Scientist: The target is a polyketide cyclase from Plantactinospora, possibly a single domain of it: MDDDLANRFDDIHWPDGLSPEGADLFTHNEVFIDASCSTVWQLLIAAEQWPQWYPNAHDVQILNDRTGVLREDSRFQWTTLGIDVLSEIFEFVPDTRIGWYGNAVGLRAYHAWRLLDESNRCHVIMEEAARGPAAVGMRNSDPDGMHKAHDLWNDRLKLLAERR

The starting minibinder is: YDDKKAEAAVGKVFYYAFMNKDPEKFKKAVEDLKKNFPGLLDDLDFDLNVDEAKMKEFAIKLAEKFEEYRASR

Folding the sequences together gives this model.
Amino acid sequence: MDDDLANRFDDIHWPDGLSPEGADLFTHNEVFIDASCSTVWQLLIAAEQWPQWYPNAHDVQILNDRTGVLREDSRFQWTTLGIDVLSEIFEFVPDTRIGWYGNAVGLRAYHAWRLLDESNRCHVIMEEAARGPAAVGMRNSDPDGMHKAHDLWNDRLKLLAERR
Amino acid sequence: YDDKKAEAAVGKVFYYAFMNKDPEKFKKAVEDLKKNFPGLLDDLDFDLNVDEAKMKEFAIKLAEKFEEYRASR
């Protein structure tokens, strides 16, 4: 959305050089899910299952683990929005925060999730800041594309988490 | 020409190669880049009448060339 930077959440830990300030492309997305943050967390970290429910994730493979589940030191490769990305976990706080680098030729990005426990629901914040020719190309040619893709991710996570 | 305009031109090639695959718009973006930033295409031996896989290969090589250009400054 055009106002994503204005809606930036103030409690996300951005790595040096990858923060929203000066990014070529930035998105802010959020959703409220009628499930515990623990339930949401378990679905989110099962990254090799993302292609089963999120149509913009393909071929997710965790390189240093056989469980299909992300952990603090996970490195994973996947295809999203047409780009083959290598990701590495930067922040991993169960039920609360997960953030990872997303790197490809022409792209340097950080993708962050913050889960806020609101008693009988989970407030999910997802933000991404991206740099490089791929980010500039997306911004200039399809400025709402990443925001819409991330809305879909949140909406599918919501549907899945609210099934028991 | 400045680095931001070159990056935008490279970005357009990338967009039509990966994120919205369109051979005609890809070819136009490359032709515009050749006109305005010809140094970035030096040593790139590529036939613009190419299939989808070759468009992606070209875009990757172009992005690598752009990163070399910026690193050398």

Colleague: All structures and binding effects here are predicted by computer, not measured.

Scientist: The first round changes the binder's tyrosine 16 to phenylalanine, in helix 1, and lysine 56 to arginine, in helix 4. Neither old residue has a steady target contact. What happens?

Colleague: The design ranks worse, so the starting sequence remains the template. Arg56 hydrogen-bonds to the backbone of the target's Gly82, while Phe16 makes no lasting contact. These contacts don't explain the decline.

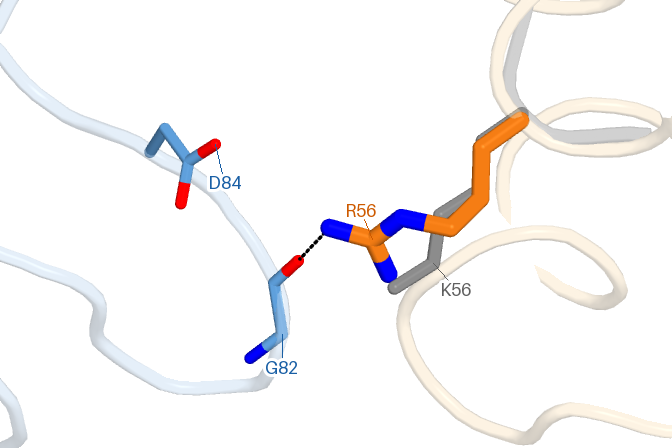
Lysine 56 to arginine near the target's Gly82 and Asp84, with the old side chain gray, the new one orange and target residues blue. In every panel, a dashed line is a polar contact in that particular model; some don't hold up in repeat predictions, and the text doesn't count them.

Scientist: What about glutamate 7 to histidine and methionine 19 to valine, both in helix 1? Glu7 lies against the target's Pro133 and Val136, near the like-charged Asp24. Met19 rests on its Ile83, Ala134 and Met138.

Colleague: That pair is predicted to bind far more weakly, and no reliable placement emerges. Short, branched valine may not span the hydrophobic patch that methionine covers, though histidine could share the blame.

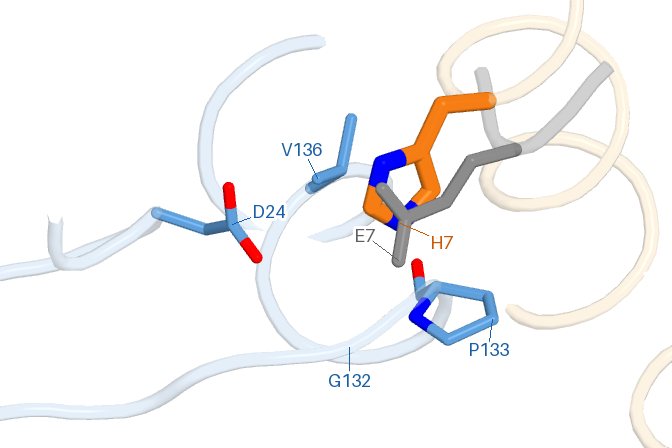
Glutamate 7 to histidine, with the target's Asp24, Pro133 and Val136.

Scientist: Suppose we take glutamate 7 to arginine, with valine 10 to alanine? Val10, also in helix 1, sits on the target's Pro133.

Colleague: It ranks much lower. Arg7 forms a salt bridge with the target's Asp24 and keeps Pro133, but loses Val136, and Ala10 only grazes Pro133. The binder's Phe14 and Phe18 gain contacts, while its Tyr15 loses the target's Met138. An exposed salt bridge may be poor compensation for lost hydrophobic packing.

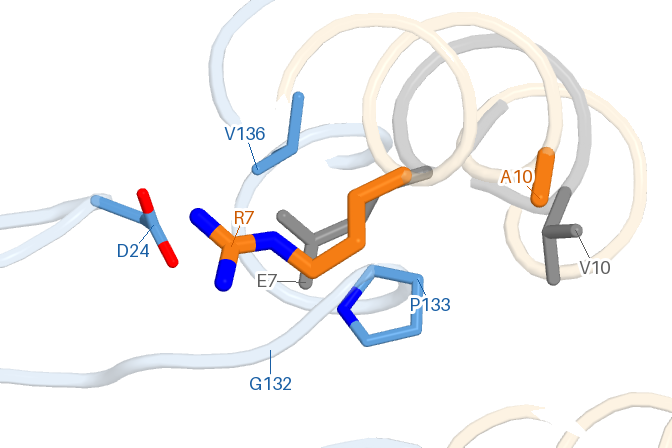
Glutamate 7 to arginine and valine 10 to alanine, with the target's Asp24, Pro133 and Val136.

Scientist: Next are phenylalanine 18 to tryptophan and glutamate 67 to histidine. Phe18, in helix 1, brushes the target's Leu81, Gly82 and Ile83. Glu67, in helix 4, holds no steady contact.

Colleague: These are expected to reduce affinity sharply. Trp18 settles against the target's Ile83 and Asp84, and His67 stays uninvolved. However, the binder's Glu7 loses Pro133 and its Tyr15 loses Met138, so the larger ring may be shifting the helix.

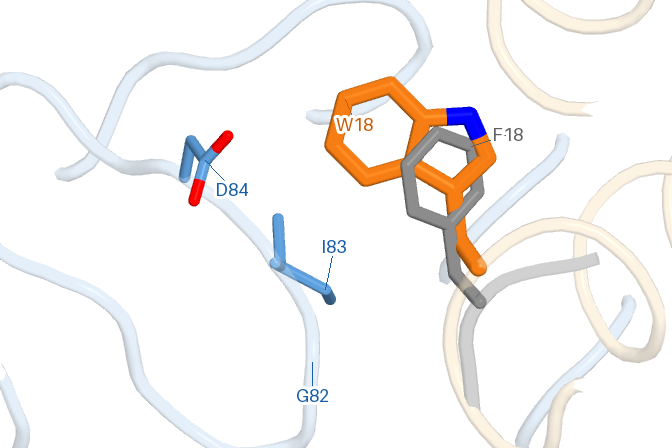
Phenylalanine 18 to tryptophan, with the target's Gly82, Ile83 and Asp84.

Scientist: And glycine 11 to phenylalanine with glutamate 64 to valine? Gly11, in helix 1, lightly touches the target's Pro133 and Gly137, and Glu64, in helix 4, skims its Val105.

Colleague: The design ranks far worse, with no dependable binding arrangement. Glycine probably lets the binder's helix approach the target's closely, leaving no room for a ring, but that edit isn't tested alone.

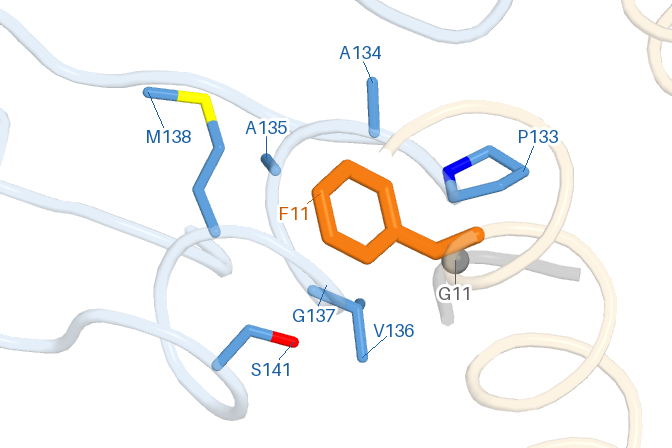
Glycine 11 to phenylalanine beside the target's stretch from Pro133 to Ser141.

Scientist: How about glutamate 7 to threonine and phenylalanine 66 to methionine? Like Glu7, Phe66 leans on the target's Pro133, but from helix 4.

Colleague: They are predicted to diminish binding. Thr7 keeps the target's Pro133 and Val136 without a charge opposing Asp24, but Met66 hardly reaches Pro133. Aromatic rings stack well on proline, so losing one may outweigh any electrostatic relief.

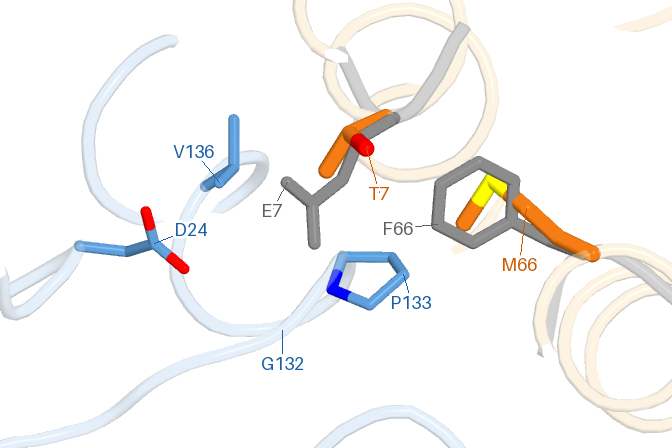
Glutamate 7 to threonine and phenylalanine 66 to methionine, with the target's Asp24, Pro133 and Val136.

Scientist: Now take aspartate 45 to threonine and alanine 63 to asparagine. Asp45 is in a loop with no stable target contact. Ala63, in helix 4, just grazes the target's Val105 and Gly106.

Colleague: This design is predicted to bind more tightly and becomes the template. Asn63 nestles against the target's Val105, and the binder's Phe14 adds Val105, Gly106 and Pro133 to its contact with Ala134. A modestly larger side chain may fill a gap there. Thr45 has no steady contact, but an indirect contribution remains possible.

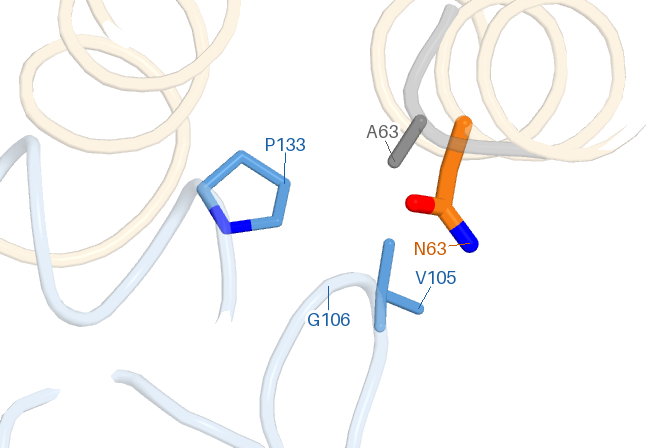
Alanine 63 to asparagine, with the target's Val105, Gly106 and Pro133.

Scientist: On that template, what do methionine 19 to tyrosine and phenylalanine 66 to isoleucine do? Met19 covers the target's Ile83, Ala134 and Met138, and Phe66 its Pro133.

Colleague: The ranking is much worse. Tyr19 keeps methionine's partners and adds the target's Leu81, but Ile66 loses hold of the target. The binder's Glu7 also loses Pro133, and its Phe14 loses Gly106. Looser packing around the proline is a plausible cause, though tyrosine's bulk may matter too.

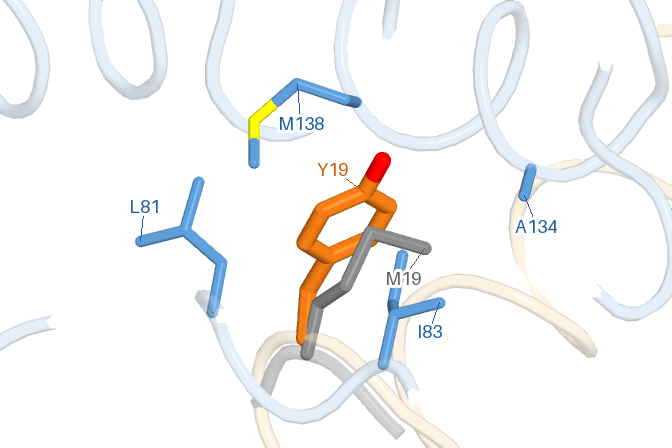
Methionine 19 to tyrosine, with the target's Leu81, Ile83, Ala134 and Met138.

Scientist: Then alanine 8 to valine and phenylalanine 18 to arginine? Ala8, in helix 1, brushes the target's Val136 and Asn140, and Phe18 now rests on its Val105.

Colleague: Together they are expected to reduce affinity. Val8 remains marginal. Arg18 hydrogen-bonds to the target's Gly82 backbone, and both it and the binder's Lys56 form salt bridges with Asp84. Those polar contacts compete with water and may not repay the lost packing on Val105.

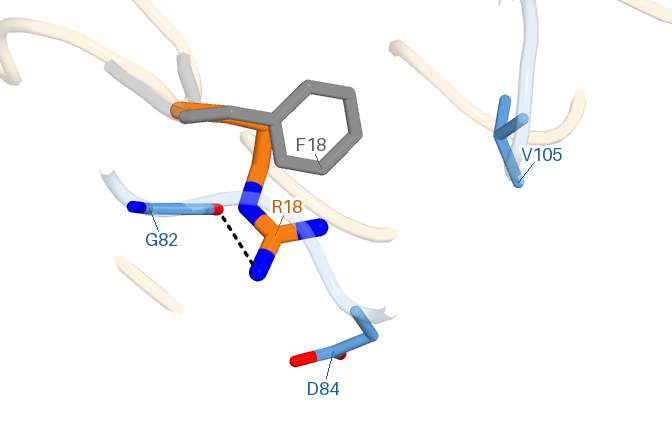
Phenylalanine 18 to arginine, with the target's Gly82, Asp84 and Val105.

Scientist: What of glycine 11 to asparagine and asparagine 63 to histidine? Gly11 skims the target's Pro133 and Gly137, while Asn63 sits on its Val105.

Colleague: This variant ranks far lower and has no trustworthy pose. As with phenylalanine, a side chain at position 11 may crowd the target's helix, although histidine could also fit poorly.

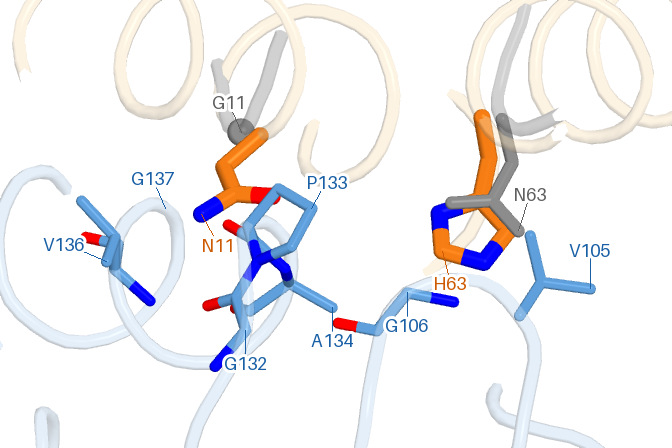
Asparagine 63 to histidine and glycine 11 to asparagine, laid onto the template's pose near the target's Val105, Pro133 and Gly137.

Scientist: Consider phenylalanine 14 to lysine and isoleucine 60 to lysine. Phe14, in helix 1, contacts the target's Val105, Gly106, Pro133 and Ala134. Ile60, in helix 4, only brushes Val105 in this template.

Colleague: Binding is predicted to be far weaker, and the binder's placement becomes uncertain. Burying two charges against a largely nonpolar surface is probably costly.

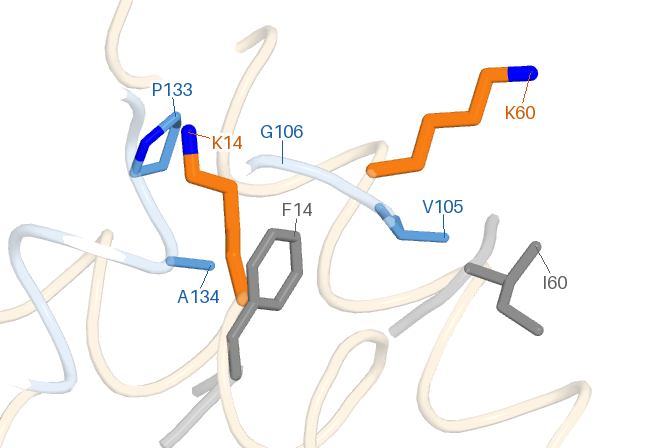
Phenylalanine 14 to lysine and isoleucine 60 to lysine, with the target's Val105, Gly106, Pro133 and Ala134.

Scientist: And tyrosine 15 to leucine with methionine 19 to glutamate? Tyr15, in helix 1, lies across the target's Gly137, Met138, Ser141 and Asp142, and Met19 shares Met138 while covering Ile83 and Ala134.

Colleague: They are predicted to diminish binding greatly, leaving no convincing pose. Leucine lacks tyrosine's broad face, and glutamate brings charge to a hydrophobic patch. Either could be responsible.

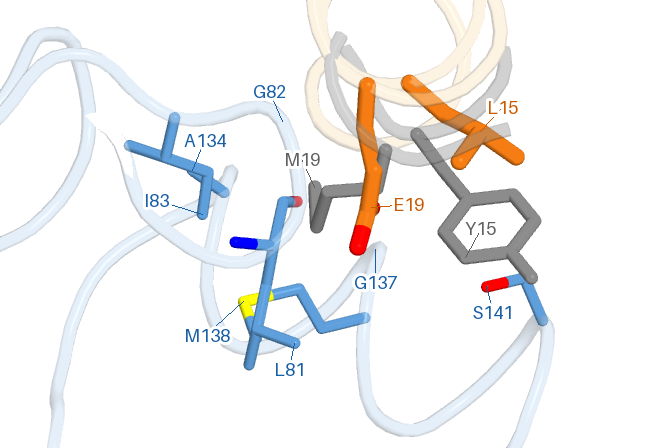
Methionine 19 to glutamate and tyrosine 15 to leucine, with target residues including Ile83, Ala134, Met138 and Ser141.

Scientist: How do isoleucine 60 to phenylalanine and asparagine 63 to tyrosine fare? Both old residues meet the target's Val105, Ile60 only lightly.

Colleague: The pair ranks much worse. Both rings press on Val105, and Tyr63 also reaches the target's Gly106 and Pro133. But the binder's Phe14 loses Pro133 and its Phe18 loses Val105, suggesting that bulk on helix 4 displaces helix 1.

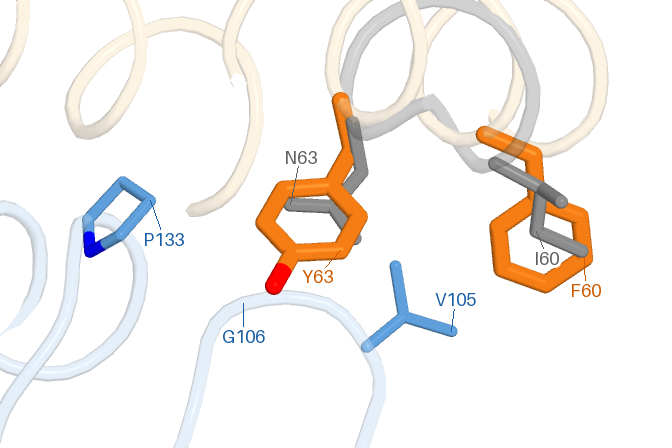
Asparagine 63 to tyrosine and isoleucine 60 to phenylalanine, with the target's Val105, Gly106 and Pro133.

Scientist: What about glutamate 7 to isoleucine and phenylalanine 14 to leucine? Glu7 touches the target's Pro133 and Val136 near Asp24, and Phe14 spans its Val105, Gly106, Pro133 and Ala134.

Colleague: These edits are expected to enhance affinity, and both join the template. Ile7 keeps Pro133 and Val136, with a nonpolar side chain that cannot repel Asp24. Leu14 contacts only Pro133 and Ala134, but may fit more comfortably. Neither edit can be credited separately.

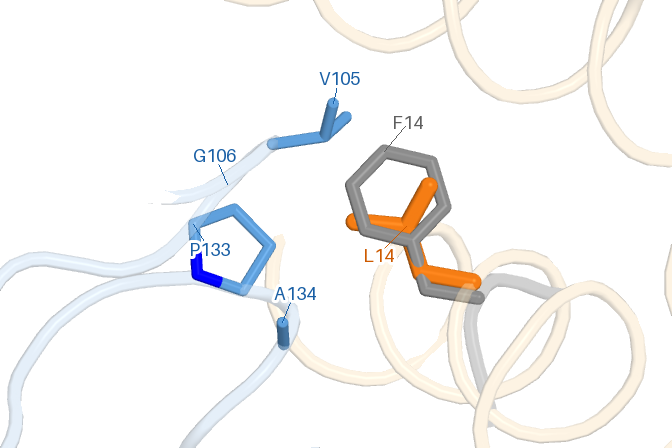
Phenylalanine 14 to leucine, with the target's Val105, Gly106, Pro133 and Ala134.

Scientist: From there, take tyrosine 15 to glutamine and lysine 21 to tyrosine. Tyr15 covers the target's Gly137, Met138, Ser141 and Asp142, while Lys21, in a loop, grazes its Gly82.

Colleague: That design is predicted to bind much more weakly. Gln15 merely brushes Gly137 and Ser141, and Tyr21 finds no steady partner. The flat ring at position 15 seems hard to replace, perhaps because it lies so well over the target's glycine.

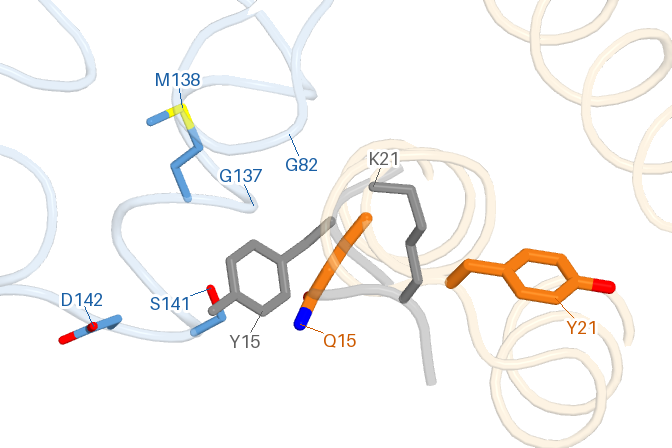
Tyrosine 15 to glutamine and lysine 21 to tyrosine, with the target's Gly82, Gly137, Met138, Ser141 and Asp142.

Scientist: And isoleucine 7 to phenylalanine with phenylalanine 18 to histidine? Ile7 rests on the target's Pro133 and Val136, and Phe18 on its Val105.

Colleague: It ranks far lower. Phe7 keeps both partners and adds the target's Gly132, and His18 still meets Val105, so the contacts offer little explanation. Histidine's polarity may suit valine poorly.

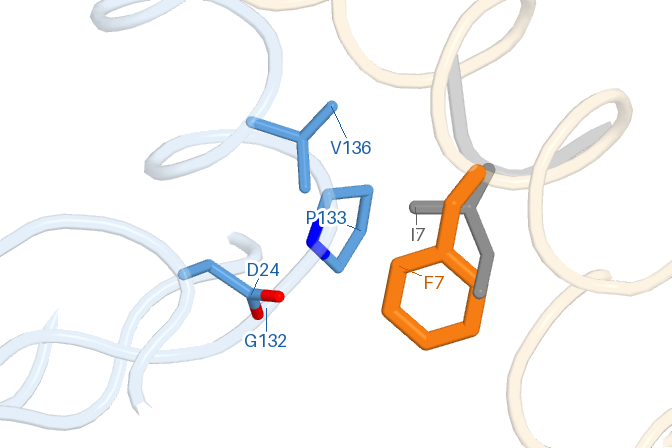
Isoleucine 7 to phenylalanine, with the target's Asp24, Gly132, Pro133 and Val136.

Scientist: Which design comes out best overall?

Colleague: The one carrying glutamate 7 to isoleucine, phenylalanine 14 to leucine, aspartate 45 to threonine and alanine 63 to asparagine. It ranks far better than the start, and its interface is predicted with confidence: YDDKKAIAAVGKVLYYAFMNKDPEKFKKAVEDLKKNFPGLLDDLTFDLNVDEAKMKEFAIKLNEKFEEYRASR

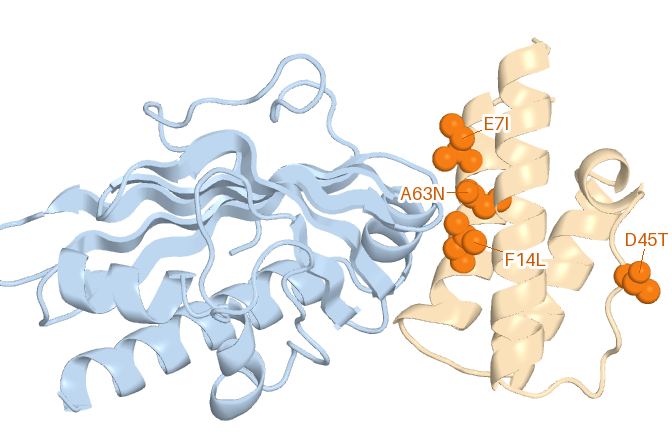
The final complex, with the target pale blue, the binder pale orange and side chains that differ from the start as orange spheres.

Scientist: So what does this target want from a binder?

Colleague: The predictions favor close, mostly hydrophobic packing from helices 1 and 4. The binder's Ile7, Val10, Leu14 and aromatic Phe66 surround the target's Pro133. Tyr15 supplies a broad ring over Gly137 and Met138, and Met19 a flexible nonpolar chain across Ile83, Ala134 and Met138. The target's Val105 is best served by nonpolar Phe18 and Ile60 alongside compact Asn63.

Since the edits come in pairs, single-position preferences remain inferences. Still, the predictions favor keeping glycine at 11 and the rings at 15 and 66, while avoiding charges at 14 and 19, paired bulky rings at 60 and 63, and salt bridges gained at the expense of packing.